# Side-chain swaps in a minibinder against SdhE

The target is the FAD assembly factor SdhE from Rhodobacterales.

Target sequence: MSGIPYDQLKETPGAHAGETPEHRVKRLAMRSMRRGIKEMDIILTRYADDHLEDMSADELDLYEALLGENDQDLYQWVSGQQDAPEALSELISRIANHMQSR

Starting binder: SKRELRRRLFAIVRIYPNNEEITMEEVYDAIDEILDEFLPELENEEQFQEIKEVLKEVREQIYAVERRKERRRERRARQ

Here is the predicted structure of the unmutated complex.
């Protein structure tokens, strides 16, 4: 399958030139709130509200990559229907645990 | 700023219900572009919370549209 170019599926660093860490956190919070699946809206909004401001730059990089994934895939991973990719596995587990405890 | 944000976001919500050619992905891409324009204008946390509330309202309208489309499909399938 010829796919959409990889760089079109991700936020690129140059697209947000001059962004402060505080603006980055706010942008990612807004991205968490608009998902293609209602349950993912709820899950990611709650996680971001509780954790985003405490993430390091490396954690934010990983979270931003997660937000670039397909919403149906994200739901399957968080719900345990499919295994998450290795790079995202720990983050997905944290999100799933947070969902179950709240 | 909040009034302008609302106006632009709800303009997207108005075209989505009756346009079969517009995908959910395109709707969210347009929403992202608008939100990105307002992000640099934020001066404080209160303004950010106001944006989040507008986004929640817009989101509810999008889901309401999806529910109406689904009910319409269900009625036709069993009629």
């Amino acid at each position: 399958m010829s796919g959409i170019p990889y760089d079109q599926l991700k936020e690129t660093p140059g697209a947000h030139a001059g962004e402060t860490p505080e603006h980055r956190v706010k942008r990612l919070a807004m991205r968490s709130m608009r998902r293609g699946i209602k349950e993912m809206d709820i899950i990611l909004t709650r996680y971001a509200d509780d954790h985003l401001e405490d993430m390091s730059a490396d954690e934010l990089d990983l979270y931003e990559a997660l937000l670039g994934e397909n919403d149906q895939d994200l739901y399957q991973w968080v719900s345990g229907q499919q295994d998450a990719p290795e790079a995202l596995s720990e983050l997905i587990s944290r999100i799933a645990n947070h969902m179950q405890s709240r | 700023s909040k009034r302008e944000l609302r106006r632009r976001l709800f303009a997207i919500v108005r075209i989505y219900p009756n346009n079969e050619e517009i995908t959910m992905e395109e709707v969210y891409d347009a929403i992202d572009e608008i939100l990105d324009e307002f992000l640099p204008e934020l001066e404080n946390e209160e303004q950010f919370q106001e944006i989040k509330e507008v986004l929640k309202e817009v989101r509810e309208q999008i889901y309401a549209v999806e529910r109406r489309k689904e009910r319409r499909r269900e009625r036709r399938a069993r009629q």

All structures and effects on binding described here were computed, and none was measured.

## Trial 1: Y63F

The binder's Y63, on helix 3, lay against the target's I37 and K38 and hydrogen-bonded to D41 and the backbone of R35 and K38. Swapping it for phenylalanine left predicted binding about the same, and the starting design remained the running best. F63 lost the hydrogen bonds but covered the target's G36, I37 and K38, suggesting that the ring mattered more than the hydroxyl.

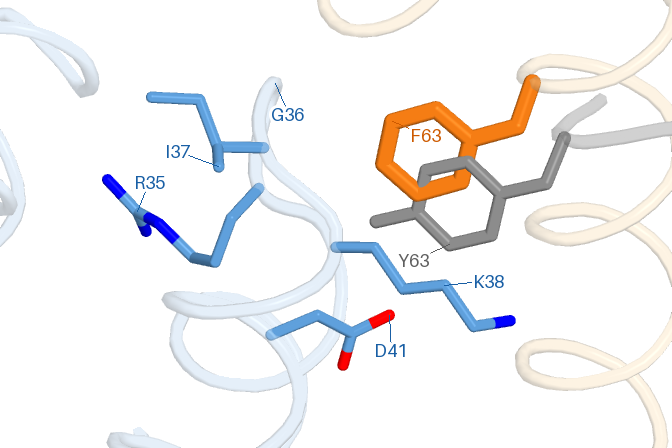
Y63F beside the target's R35 to K38 and D41, with the old side chain gray, the new one orange and target residues blue. Each close-up shows one of several predicted models, with close polar atoms joined by dashes; the text counts only contacts that most of the models share.

## Trial 2: L35S/L39Y/Y63D

On binder helix 2, L35 touched the target's M30, and L39 touched H23, K26, R27 and M30. Both were replaced, along with the Y63 ring. The variant was predicted to bind far more weakly and was dropped. It had no reliable modelled position on the target. Lost nonpolar packing is a plausible cause, but no single swap can be blamed.

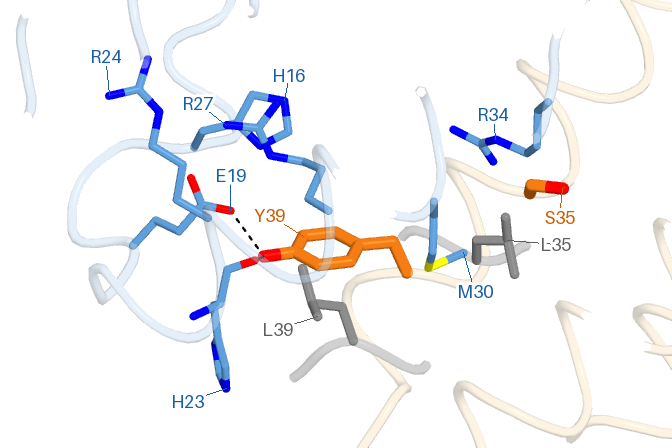
L39Y and L35S among target residues including H23, R27, M30 and R34.

## Trial 3: L39M

The binder's L39, which rested on the target helix from H23 to M30, became methionine. This was a poorer predicted binder, so leucine stayed. The model could not place the variant with confidence. A longer, more flexible side chain may have suited this spot less well than a compact, branched one.

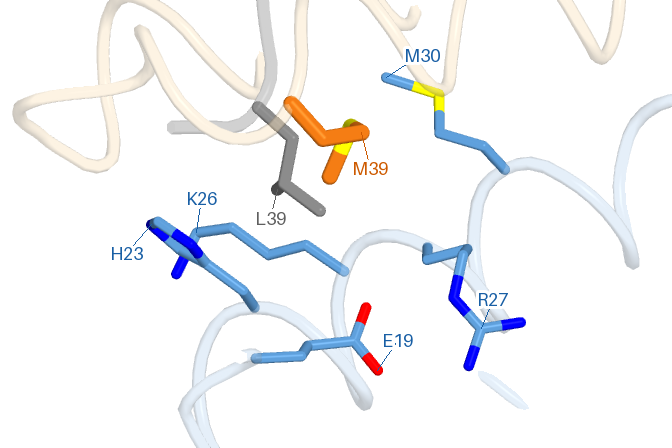
L39M near the target's E19, H23, K26, R27 and M30.

## Trial 4: M24Q

M24, on binder helix 2, leaned on G36 in a target loop. With glutamine there, the design was predicted to bind more tightly and became the running best. Q24 only grazed G36, and the binder's Y28 lost its contact with that glycine, so the contacts did not explain the gain. An amide may simply suit exposed loop backbone better than methionine does.

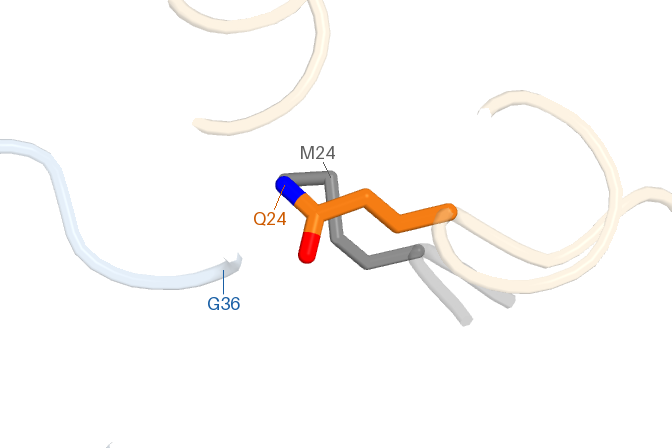
M24Q next to the target's G36.

## Trial 5: L39V/I51M/Y63F

The binder's L39 spanned the target's H23, K26, R27 and M30, while I51, on helix 3, scarcely reached M30. Y63 packed against the target's I37, K38 and D41 and hydrogen-bonded to R35 and D41. Changing all three gave a better predicted binder, and the swaps were carried forward together.

V39 kept only H23 and K26, while M51 and the binder's K52 now packed on M30. F63 retained the ring contacts. Since Y63F alone had been neutral in the starting design, repacking around M30 is a plausible source of the gain, though neither of the other swaps was tested alone.

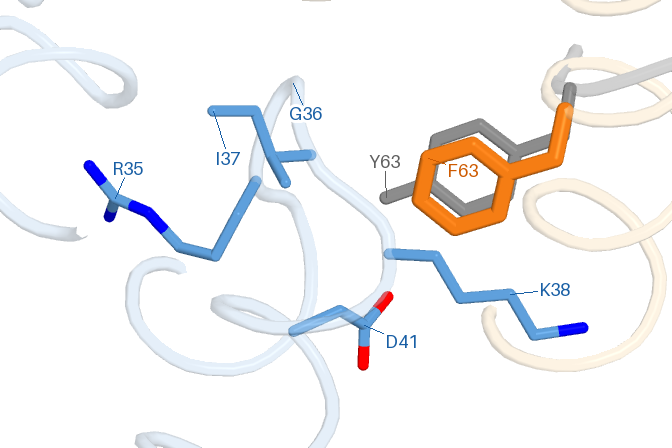
The Y63F swap beside the target's R35 to K38 and D41.

## Trial 6: D36E

The binder's D36, on helix 2, formed a salt bridge with the target's R31 and sat near the like-charged E11. Lengthening it to glutamate was predicted to make binding much weaker, and aspartate was retained. E36 merely brushed the target's H16. Both it and the binder's D32 lost their bridges to R31, and the binder's Y28 lost its hydrogen bond to the target's R35. The charge was unchanged, so the extra carbon probably put it in the wrong place.

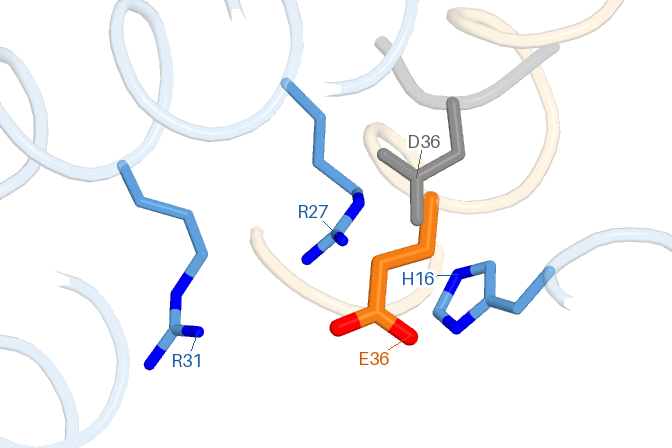
D36E with the target's H16, R27 and R31.

## Trial 7: D32Q

One turn earlier on helix 2, the binder's D32 packed against the target's R31 and R34 and formed salt bridges with both. Glutamine here made a far poorer predicted binder and was not kept. No dependable complex emerged. A neutral amide cannot balance two arginines, so the lost charge was the likely cause.

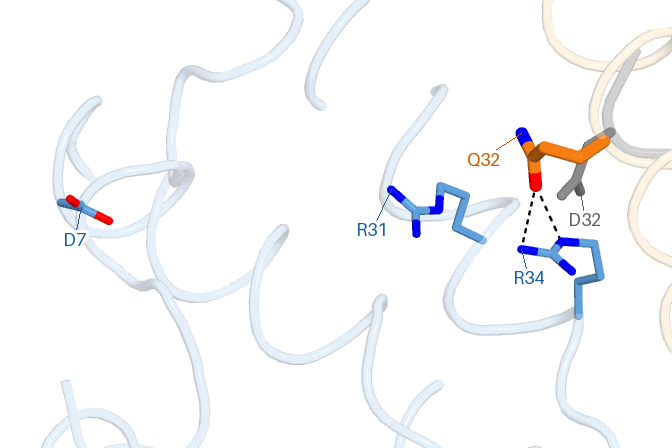
D32Q with the target's D7, R31 and R34.

## Trial 8: L55E

L55, on binder helix 3, sat against the target's M30 and M33. The glutamate variant was predicted to bind more weakly, leaving the running best unchanged. E55 touched M30 and R34 but not M33, and the binder's K52 lost its salt bridge to the target's D49. A carboxylate was probably a poor partner for the methionines, even with an arginine nearby.

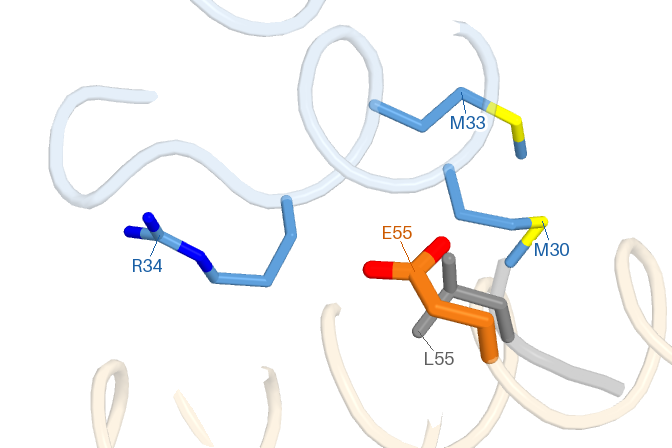
L55E with the target's M30, M33 and R34.

## Trial 9: Q24E/E25L/L35P

These swaps all fell on binder helix 2, where Q24 grazed the target's G36, E25 had no lasting target contact and L35 touched M30. The result was a much poorer predicted binder and was discarded. Its placement on the target was uncertain. Proline interrupts a helix's backbone hydrogen bonds, which makes L35P the natural suspect, although it was not isolated.

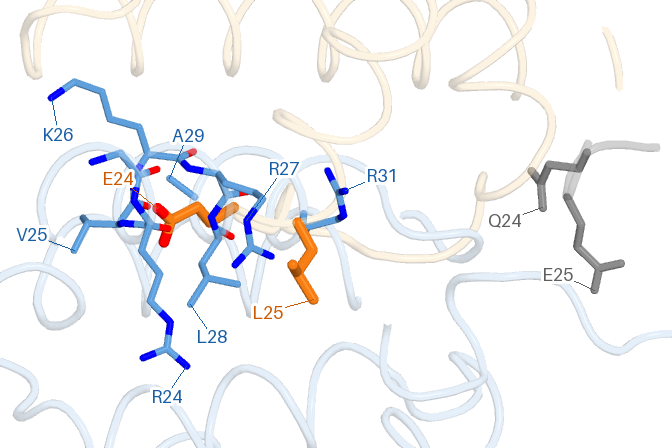
E25L and Q24E, laid onto the earlier design's pose, with the target's H23 to A29 and R31.

## Trial 10: R59K

The binder's R59, on helix 3, formed a salt bridge with the target's D41 and a hydrogen bond to the backbone of M33. Lysine was predicted to bind more tightly, and this variant took over as the running best. K59 kept the D41 bridge, lay along the target's R34 and bonded to the backbone of R35 instead. The binder's F63 also gained contact with the target's G36. The smaller charged group may have fitted this loop more closely.

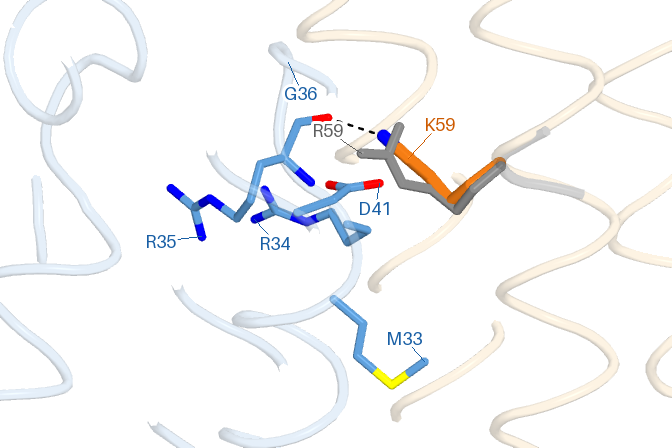
R59K with the target's M33 to G36 and D41.

## Trial 11: L35A

The binder's L35, whose one target partner was M30, was cut back to alanine. Predicted binding was far weaker, so the swap was rejected. The model found no convincing arrangement for the pair. A lone methyl group probably left unfilled space beside M30.

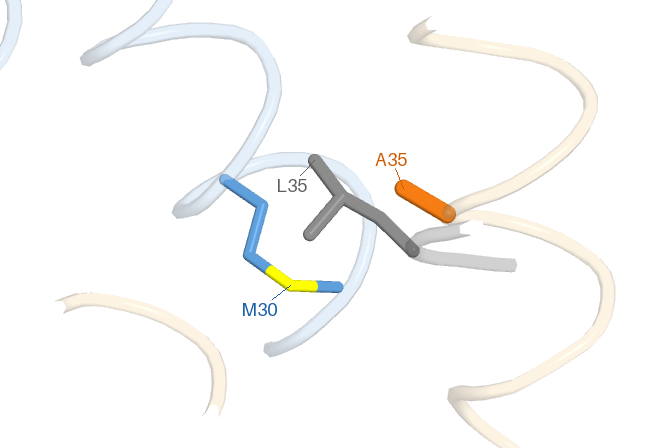
L35A beside the target's M30.

## Trial 12: L35Y

The same leucine against the target's M30 next became tyrosine. This too was a far poorer predicted binder and was set aside. Y35 still touched M30, but the binder's M51 no longer did. The large ring may have disturbed the close packing around that methionine.

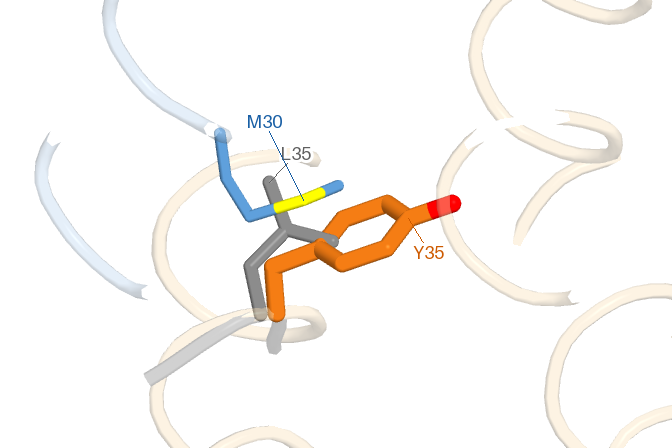
L35Y beside the target's M30.

## Trial 13: L35N

Asparagine was then tried in place of the binder's L35, again facing the target's M30. The design was predicted to bind more tightly and became the running best. N35 kept the M30 contact while the binder's K52 lost it, so the contacts offered no clear reason for the gain. Asparagine branches at the same carbon as leucine and is much nearer its shape than alanine or tyrosine is. Shape may therefore have counted for more than hydrophobicity here.

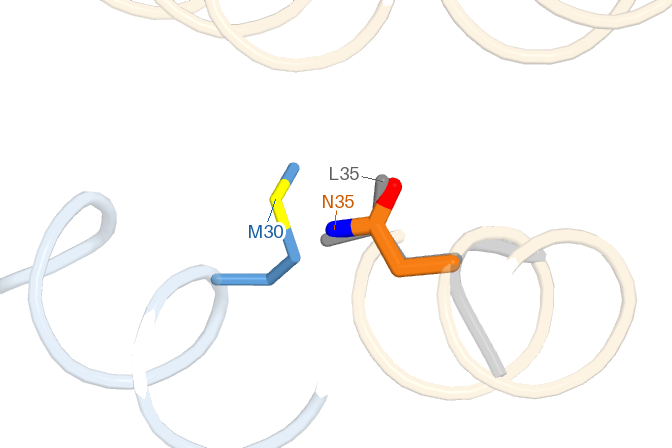
L35N beside the target's M30.

## Trial 14: Y28K/L42Y/M51I

Y28, on binder helix 2, covered the target's R34, R35 and G36 and hydrogen-bonded to the R35 backbone. L42, in a binder loop, touched the target's K26, and M51 touched M30. With all three replaced, the design was predicted to bind much more weakly and was not pursued. Its binding position was unresolved. Lysine would bring positive charge toward two arginines, but the other swaps may also have contributed.

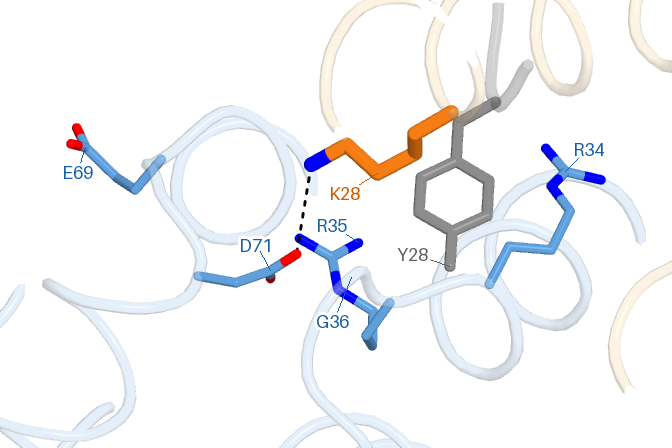
Y28K with the target's R34, R35, G36, E69 and D71.

## Trial 15: D29N/F48Q/K59D

The binder's D29, on helix 2, had no stable target partner. On helix 3, F48 packed on the target's K26 and M30, and K59 bridged to D41. The triple swap produced a far poorer predicted binder, and the running best stood. No trustworthy complex was modelled. Either losing the ring or placing an acid opposite D41 could account for this.

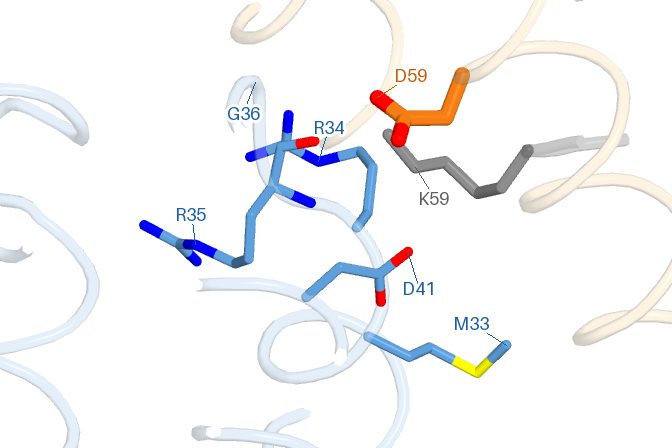
K59D with the target's M33 to G36 and D41.

## Trial 16: Y28D

The binder's Y28, lying across the target's loop from R34 to G36, was changed to aspartate. The variant was predicted to bind far more weakly, and tyrosine stayed. The model could not settle on a placement. Although an acid might seem to suit the nearby arginines, aspartate probably lacked the reach and broad surface of tyrosine.

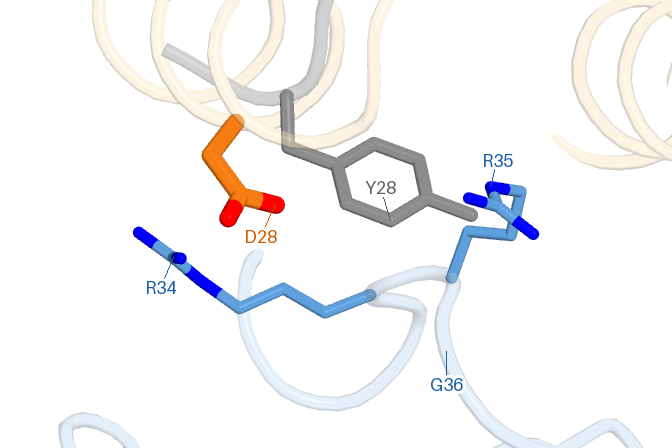
Y28D with the target's R34, R35 and G36.

## Trial 17: N35V/E45H/K59W

The binder's N35 touched the target's M30. E45, on binder helix 3, bridged to the target's K26 while lying near the acidic E22 and E53, and K59 bridged to D41. Together the swaps made a much poorer predicted binder, and none was kept.

V35 still touched M30, and W59 packed on the target's R34 and R35 and kept the backbone hydrogen bond. However, H45 had no steady partner, both salt bridges were gone, and the binder's Y28 lost its hold on R35. These losses probably outweighed any relief of repulsion near E22 and E53, though their shares are unknown.

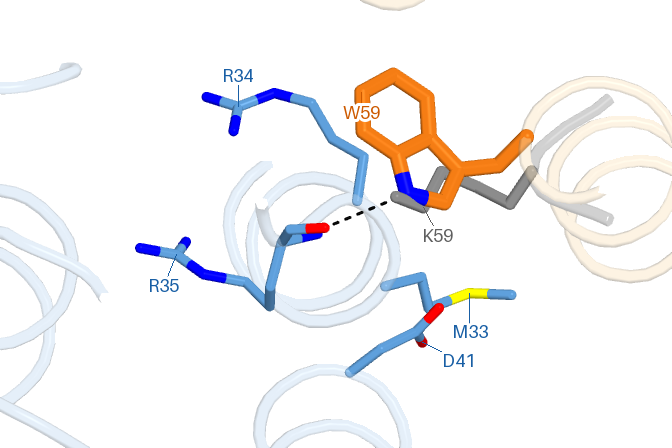
K59W with the target's M33, R34, R35 and D41.

## Trial 18: F63R

The binder's F63 rested on the target's G36, I37, K38 and D41. Arginine in its place was predicted to bind more weakly, so phenylalanine remained. R63 made no lasting target contact, even with D41, and the binder's Y28 lost its backbone hydrogen bond. Since tyrosine and phenylalanine had both served here, this patch appeared to favor an aromatic ring.

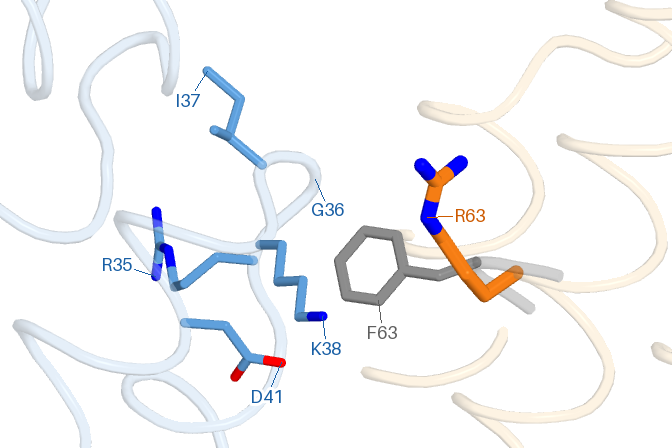
F63R with the target's R35 to K38 and D41.

## Trial 19: F48Q

The binder's F48, packed against the target's K26 and M30, was swapped for glutamine on its own. The design was a far poorer predicted binder and was dropped. It could not be positioned reliably. The ring probably supplied nonpolar cover for the methionine and the lysine's carbon chain, and its loss alone could explain trial 15.

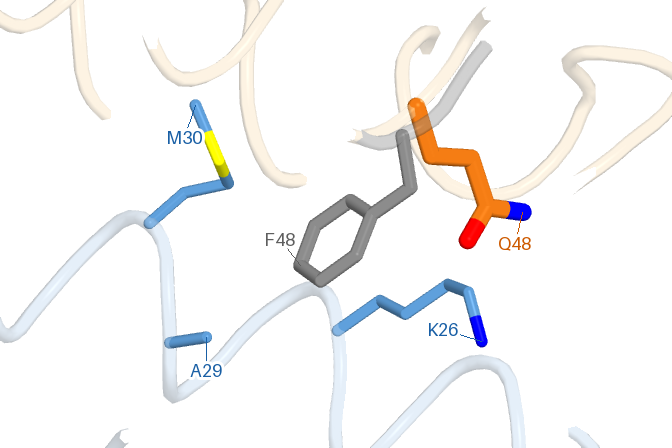
F48Q, laid onto the earlier design's pose, with the target's K26, A29 and M30.

## The final design and what SdhE favors

The best design overall came from trial 13 and carried M24Q/L35N/L39V/I51M/R59K/Y63F. It was predicted to bind far more tightly than the start, with a confidently modelled interface in which Q24 hydrogen-bonded to the backbone of the target's G36.

Final binder: SKRELRRRLFAIVRIYPNNEEITQEEVYDAIDEINDEFVPELENEEQFQEMKEVLKEVKEQIFAVERRKERRRERRARQ

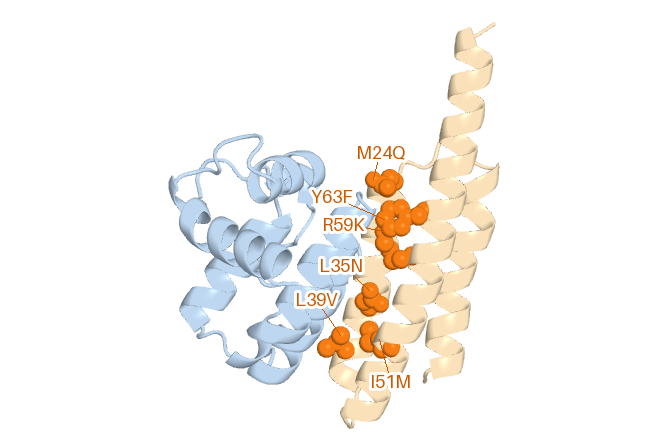
The final complex, with the target pale blue, the binder pale orange and side chains that differ from the start as orange spheres.

Around the target's M30 and M33, the predictions favored close, mostly nonpolar packing from the binder's F48, M51 and L55. Binder position 35 did best with asparagine and accepted leucine, but not alanine or tyrosine. Compact V39, facing the target's H23 and K26, arrived together with M51, so their separate value is uncertain.

The predictions also favored precisely placed charges on the binder: D32 against the target's R31 and R34, D36 against R31, and lysine at 59 against D41. Along the target's loop from R34 to K38, they favored the binder's Q24, Y28 and an aromatic ring at 63.

The binder changes to avoid, by these predictions, were neutralizing D32, lengthening D36, putting methionine at 39, charging position 55, and trading the rings at 28, 48 or 63 for polar or charged side chains.